The target is a cystatin-B-like protein from Catostomidae.

Target sequence: MDQQQNGGWSVVESATPEVQNICNKVKTQVEAFIPEVAFDHFTAVSFAHQTGKRMNFVIKVDVETSVSVHVMVSAALPGYPEDLKVLRIQYPKSSSDPLQPF

Starting nanobody, numbered sequentially: QVQLVESGGGLVQAGGSLRLSCAASESTFSSYVMGWFRQAPGPEREFVATILADGSKTYYRNSVKGRFTISRDNAKNTVYLQMNNMKPEDTAVYYCAARRSGGVIELGYLYYWGQGTQVTVSS

The two are predicted to dock like this:
């Protein structure tokens, strides 16, 4: 059984303006994982979140035609709404690759 | 574990050319993104060039664009860096690097590294 799919993660949803704002704030952190790139396009497509003592997001971000990066972001819920940390990424991904927590 | 062995370093005059090679020990070489990094005395390693696992896309540090070319031969498990019109600021130890294509990347763990090969450009 794939228990990780139900580990407190929401269903995957289309990105919202708030999710795009998260992506904008962490773009430089994402680029630090891949020293060879500076993304000209960084558009959130879909996301899921996991709520607990901290909030985690997994976000599918399109960066060029048919290419995406999948980004895992952690946020401190209480008292630190702008403390966003990129934990890990997957790159390159196809734009058709399903978004999953990782 | 991927083992990487660089060769082709040496002394070259400004304006000259060198070609670096990096042989990989891994039979699944075609599953790896390959790259070259360099380290001058003092500062951290800096990115030079990378090439995707299938060779479909290359990336370059701006200061080497148009002068350096990365290529790969997946049948020979080898990645190359052709360095033309070399300048004294290209002087560094050059490191071959590999990471799995499409895999999870965490900060502080990015590449398997070779031992490095010295490149010196005299003016």

All structures and changes in binding reported here are predictions, not measurements.

The first step makes S101A/G103A in the binder's CDR3, where S101 grazes target P92 and G103 grazes target I89, Q90 and Y91. The result is probably a worse binder. It has no reliable pose, and such light contacts do not explain the loss. The starting nanobody remains the working design.

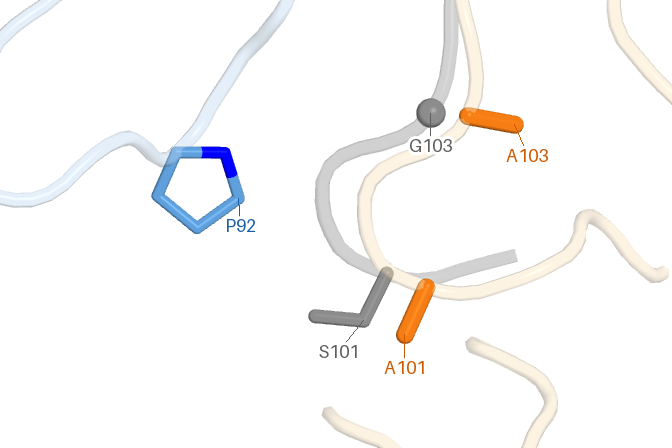
S101A/G103A near target P92, with old side chains gray, new ones orange and target residues blue. Throughout, dashed lines are the polar contacts of just the one model drawn; the text follows the consensus of the predictions, so the two can differ.

Next is V104F/L110V, also in CDR3. V104 rests against target R88, Q90 and F102, while L110 brushes target F33. All told, this variant is predicted to bind far more weakly and is dropped. Its placement is uncertain; a phenyl ring may be too large for the space valine fills.

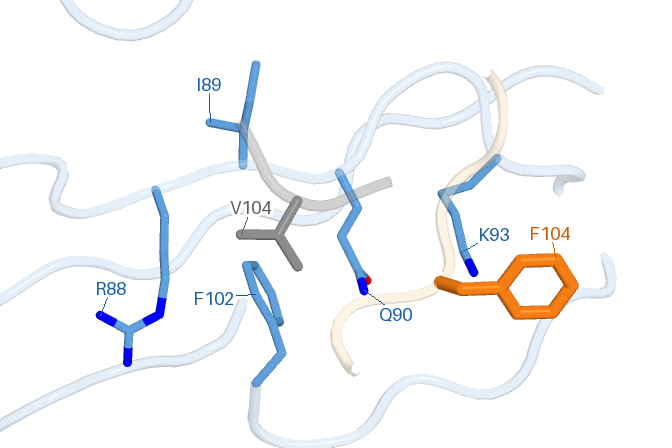
V104F, laid onto the working design's pose, with target R88, I89, Q90, K93 and F102.

R99L/G102F changes a CDR3 arginine that forms a salt bridge with target E36 and a hydrogen bond to the target's Y91 backbone, along with a glycine that skims target Q90 to K93. The prediction: a much worse binder, so neither substitution is kept. No clear pose emerges. Leucine can make neither of arginine's polar interactions, which may account for much of the loss.

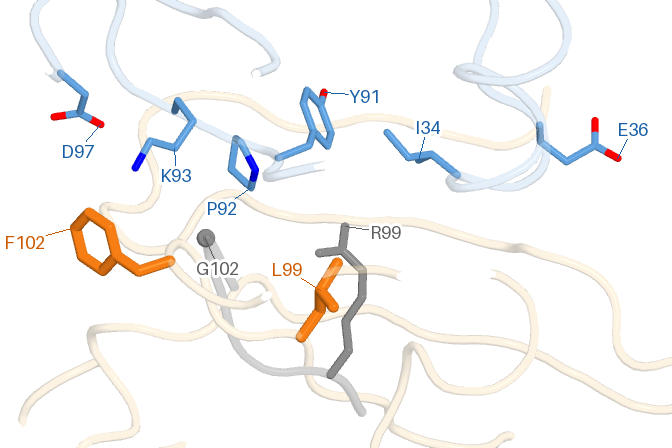
R99L/G102F with target I34, E36, Y91, P92, K93 and D97.

T50A/R99G shortens two binder side chains that meet target E36: T50 in CDR2 packs against it and R99 pairs with its charge. Our model estimates that this greatly diminishes binding, and the working design stands. The variant cannot be placed reliably, plausibly because E36 loses both its charge partner and some packing.

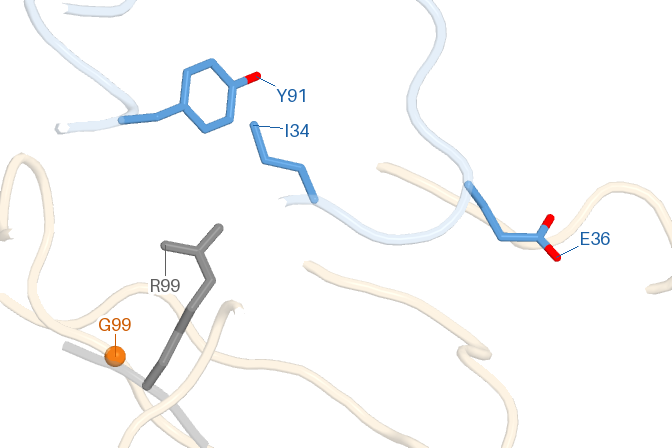
R99G with target I34, E36 and Y91.

In G103E/G108N, the binder's G103 lies lightly along target I89 to Y91, and G108, further along CDR3, has no lasting contact. Predicted affinity falls, and the pair is discarded. With no dependable pose, the cause is unclear, though replacing two glycines could alter how the loop bends.

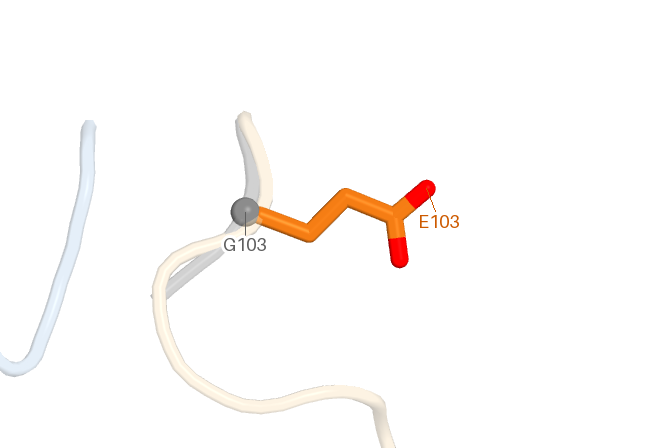
G103E, with no target residue close enough to draw.

T50H/S101I enlarges the binder's T50, which sits against target E36, and S101, at the edge of target P92. The working design is expected to remain the better binder. The variant's pose is unresolved; histidine might crowd E36, but the isoleucine could equally be responsible.

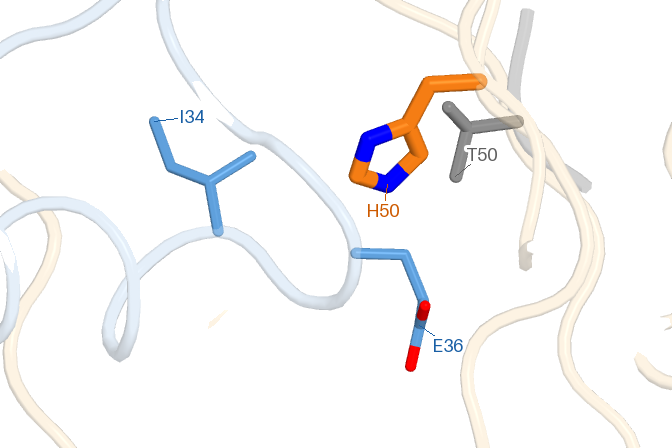
T50H with target I34 and E36.

R99K/G103N keeps a positive charge where the binder's R99 holds target E36 and the Y91 backbone, and adds an amide at G103, beside the target's I89 to Y91 strand. This is probably a worse binder and is set aside. No trustworthy pose results. Lysine may be unable to reach both partners as arginine's broad guanidinium group does, although N103 confounds the comparison.

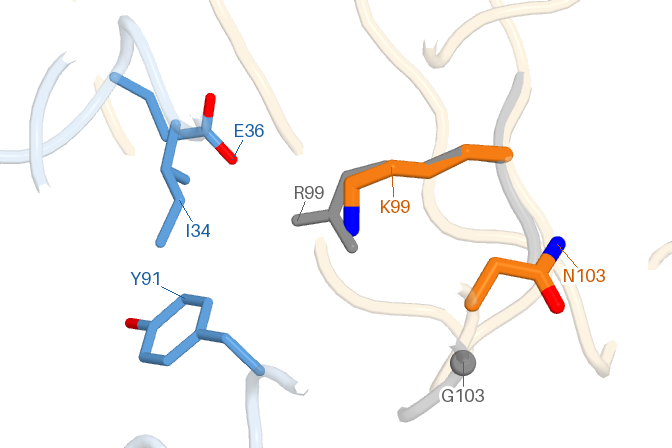
R99K/G103N, laid onto the working design's pose, with target I34, E36 and Y91.

G103Y/L110P alters two CDR3 residues with only glancing contacts, G103 with target I89 to Y91 and L110 with target F33. Overall, the variant is predicted to bind more weakly and is not kept. Its position is uncertain. Tyrosine's bulk or proline's backbone constraint could disturb the loop.

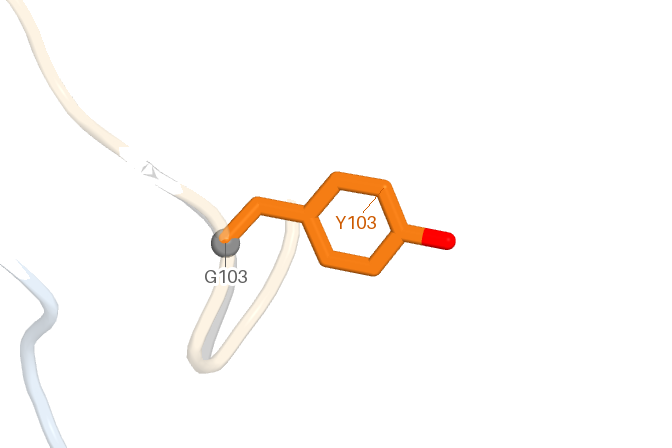
G103Y, with no target residue near enough to show.

R99K/V104Q combines changes at the binder's salt bridge to target E36 and at the valine nestled among target R88, Q90 and F102. The modelled outcome: a much worse binder, also dropped. It has no settled pose. The loss exceeds that of R99K/G103N, suggesting that a longer, polar side chain suits the valine's site poorly.

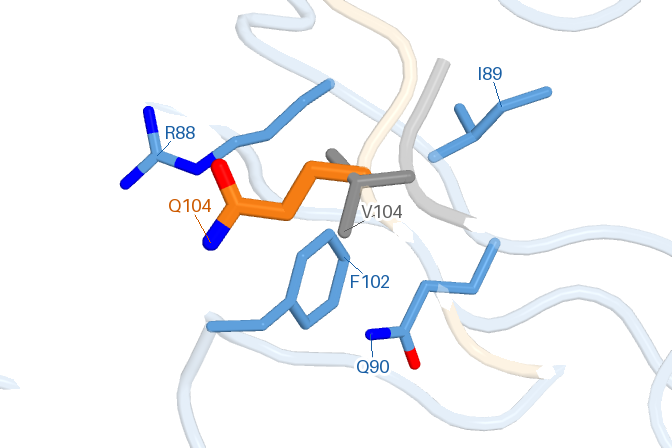
V104Q with target R88, I89, Q90 and F102.

T50D/G103L replaces the binder threonine touching target E36 and the glycine bordering target I89 to Y91. Our model estimates sharply diminished binding, leaving the working design unchanged. The pose is unreliable, but aspartate would likely repel E36, and leucine may crowd the strand.

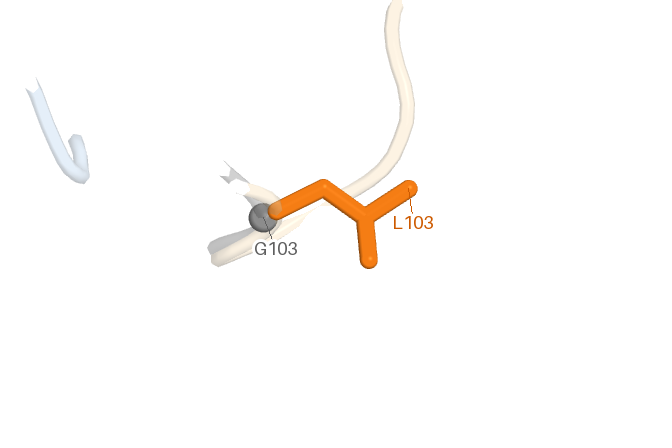
G103L, with no target residue within drawing range.

E106L/L107P changes neighbours in CDR3. E106 lightly touches target F33, L87 and R88, and L107 packs against target F33. The variant shows a predicted loss of affinity and is discarded. It finds no convincing pose. Proline may give up the hydrophobic contact with F33, while leucine removes a negative charge near R88.

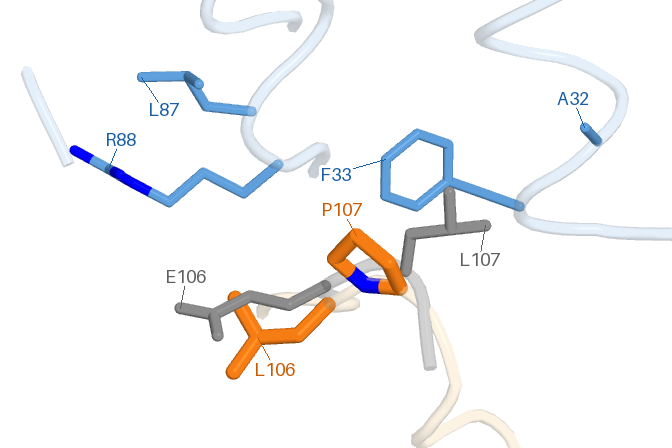
E106L/L107P with target A32, F33, L87 and R88.

R99L/G103Y again changes the binder arginine linking target E36 and Y91, together with the glycine beside that strand. The working design is expected to stay the better binder by a wide margin. The variant cannot be positioned with confidence. Every pair that removes the charge at 99 has a large predicted loss, which points to the salt bridge.

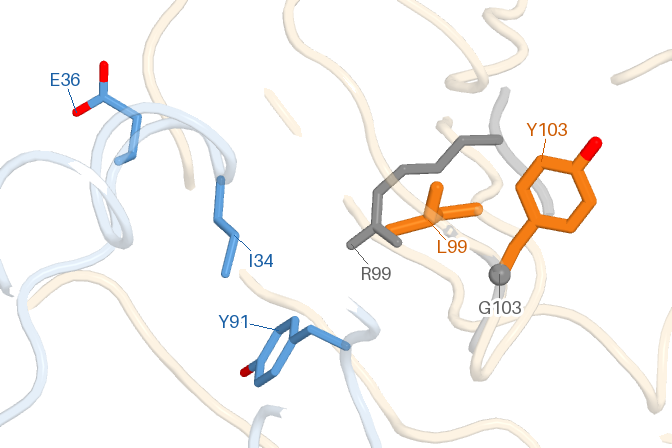
R99L/G103Y with target I34, E36 and Y91.

S31R/E106Q changes S31 in CDR1, which has no stable target contact, and E106, which brushes target F33, L87 and R88. It is probably a worse binder and is not carried forward. No firm pose is found. Both substitutions make the binder more positive, and losing the acid near target R88 may matter, as with E106L.

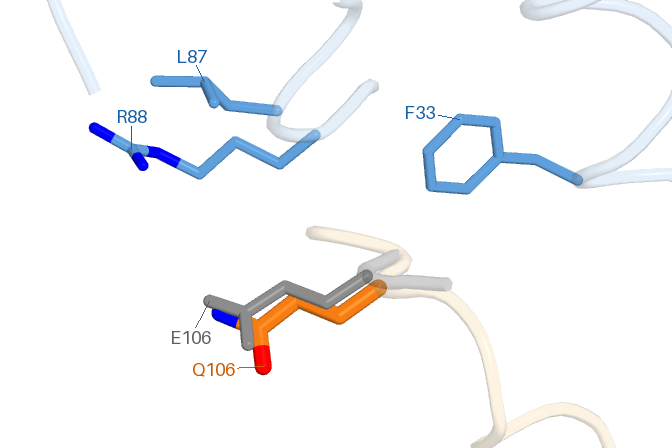
E106Q with target F33, L87 and R88.

L52F/G103A changes L52 in CDR2, which makes no consistent contact, and G103, which grazes target I89 to Y91. All told, this variant is predicted to bind far more strongly, and it becomes the working design.

F52 now packs against target V67 and P92, while A103 keeps the glycine's light contacts. Elsewhere, binder V33 gains contact with target P92, binder Y59 shifts from target E36 to E64, and framework residues F37 and F47 leave target P35. The ring probably reaches a hydrophobic patch that leucine misses. G103A also appeared in the unsuccessful first step, so F52 is the likelier cause, though neither substitution is tested alone.

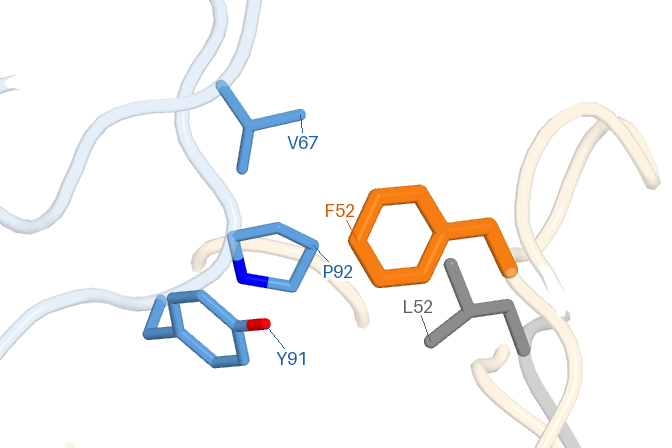
L52F with target V67, Y91 and P92.

F52L/G102E restores leucine where the binder's F52 covers target V67 and P92, and replaces G102, whose backbone now hydrogen-bonds to that of target P92. The prediction: a much worse binder, so both F52 and G102 stay. The pose becomes uncertain. Losing the ring's packing is a plausible cause, but glutamate could also disrupt the close backbone approach.

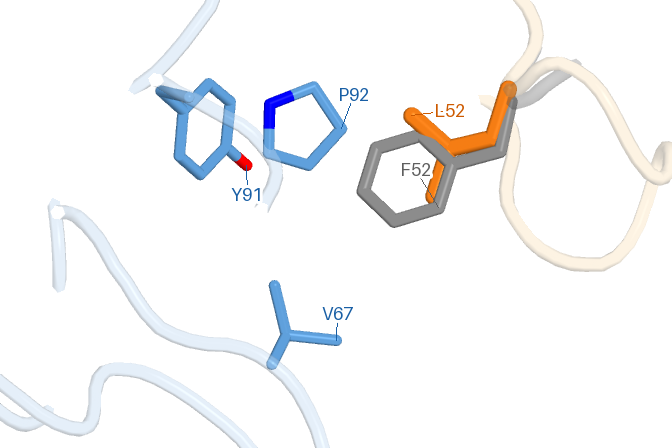
F52L with target V67, Y91 and P92.

K57R/Y111P changes K57 in CDR2, which forms a salt bridge with target E64, and Y111 in CDR3, which in the working design hydrogen-bonds to target E36. Our model estimates that the pair boosts binding, and both substitutions are kept.

R57 retains the salt bridge and adds a hydrogen bond to the target's T65 backbone. P111 has no persistent contact, while binder E106 now packs against target R88. Arginine's extra bond may outweigh the lost tyrosine bond, or proline may favourably stiffen CDR3; this step cannot separate the two.

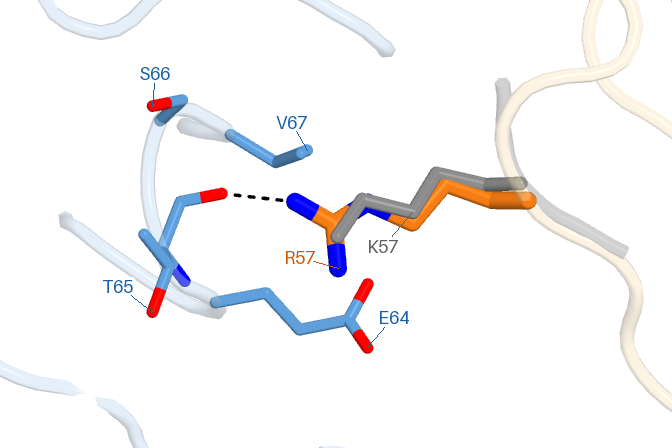
K57R with target E64, T65, S66 and V67.

The best design overall carries L52F/K57R/G103A/Y111P. It has a confidently modelled interface and is predicted to bind far better than the start.

Final sequence: QVQLVESGGGLVQAGGSLRLSCAASESTFSSYVMGWFRQAPGPEREFVATIFADGSRTYYRNSVKGRFTISRDNAKNTVYLQMNNMKPEDTAVYYCAARRSGAVIELGYLPYWGQGTQVTVSS

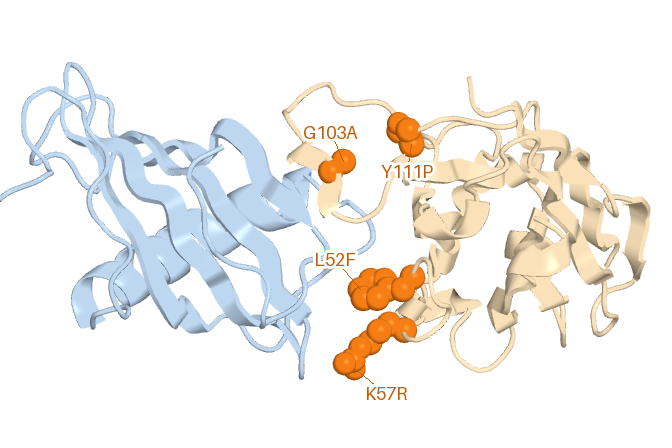
The final complex, with the target pale blue, the binder pale orange and side chains that differ from the start as orange spheres.

For this target, the predictions favor an aromatic ring at binder position 52 over target V67, Y91 and P92, with binder V33 also against P92. They favor arginines at binder 99 and 57, each pairing with a target glutamate (E36 and E64, respectively) while hydrogen-bonding to target backbone. Binder T50 and F47 pack around E36, and binder Y59 adds a hydrogen bond to E64.

In CDR3, the favored arrangement has a compact hydrophobic V104 against target R88, Q90 and F102, with I105 and L107 on target F33. Binder I105 also pairs its backbone with target I89, and E106 stays beside target R88. The predictions favor glycine at binder 102 and nothing larger than alanine at 103. They disfavor replacing R99, even with lysine, an acid at 50, a bulky or polar residue at 104, and proline at 107 or 110. Because all substitutions come in pairs, these single-position preferences remain inferences.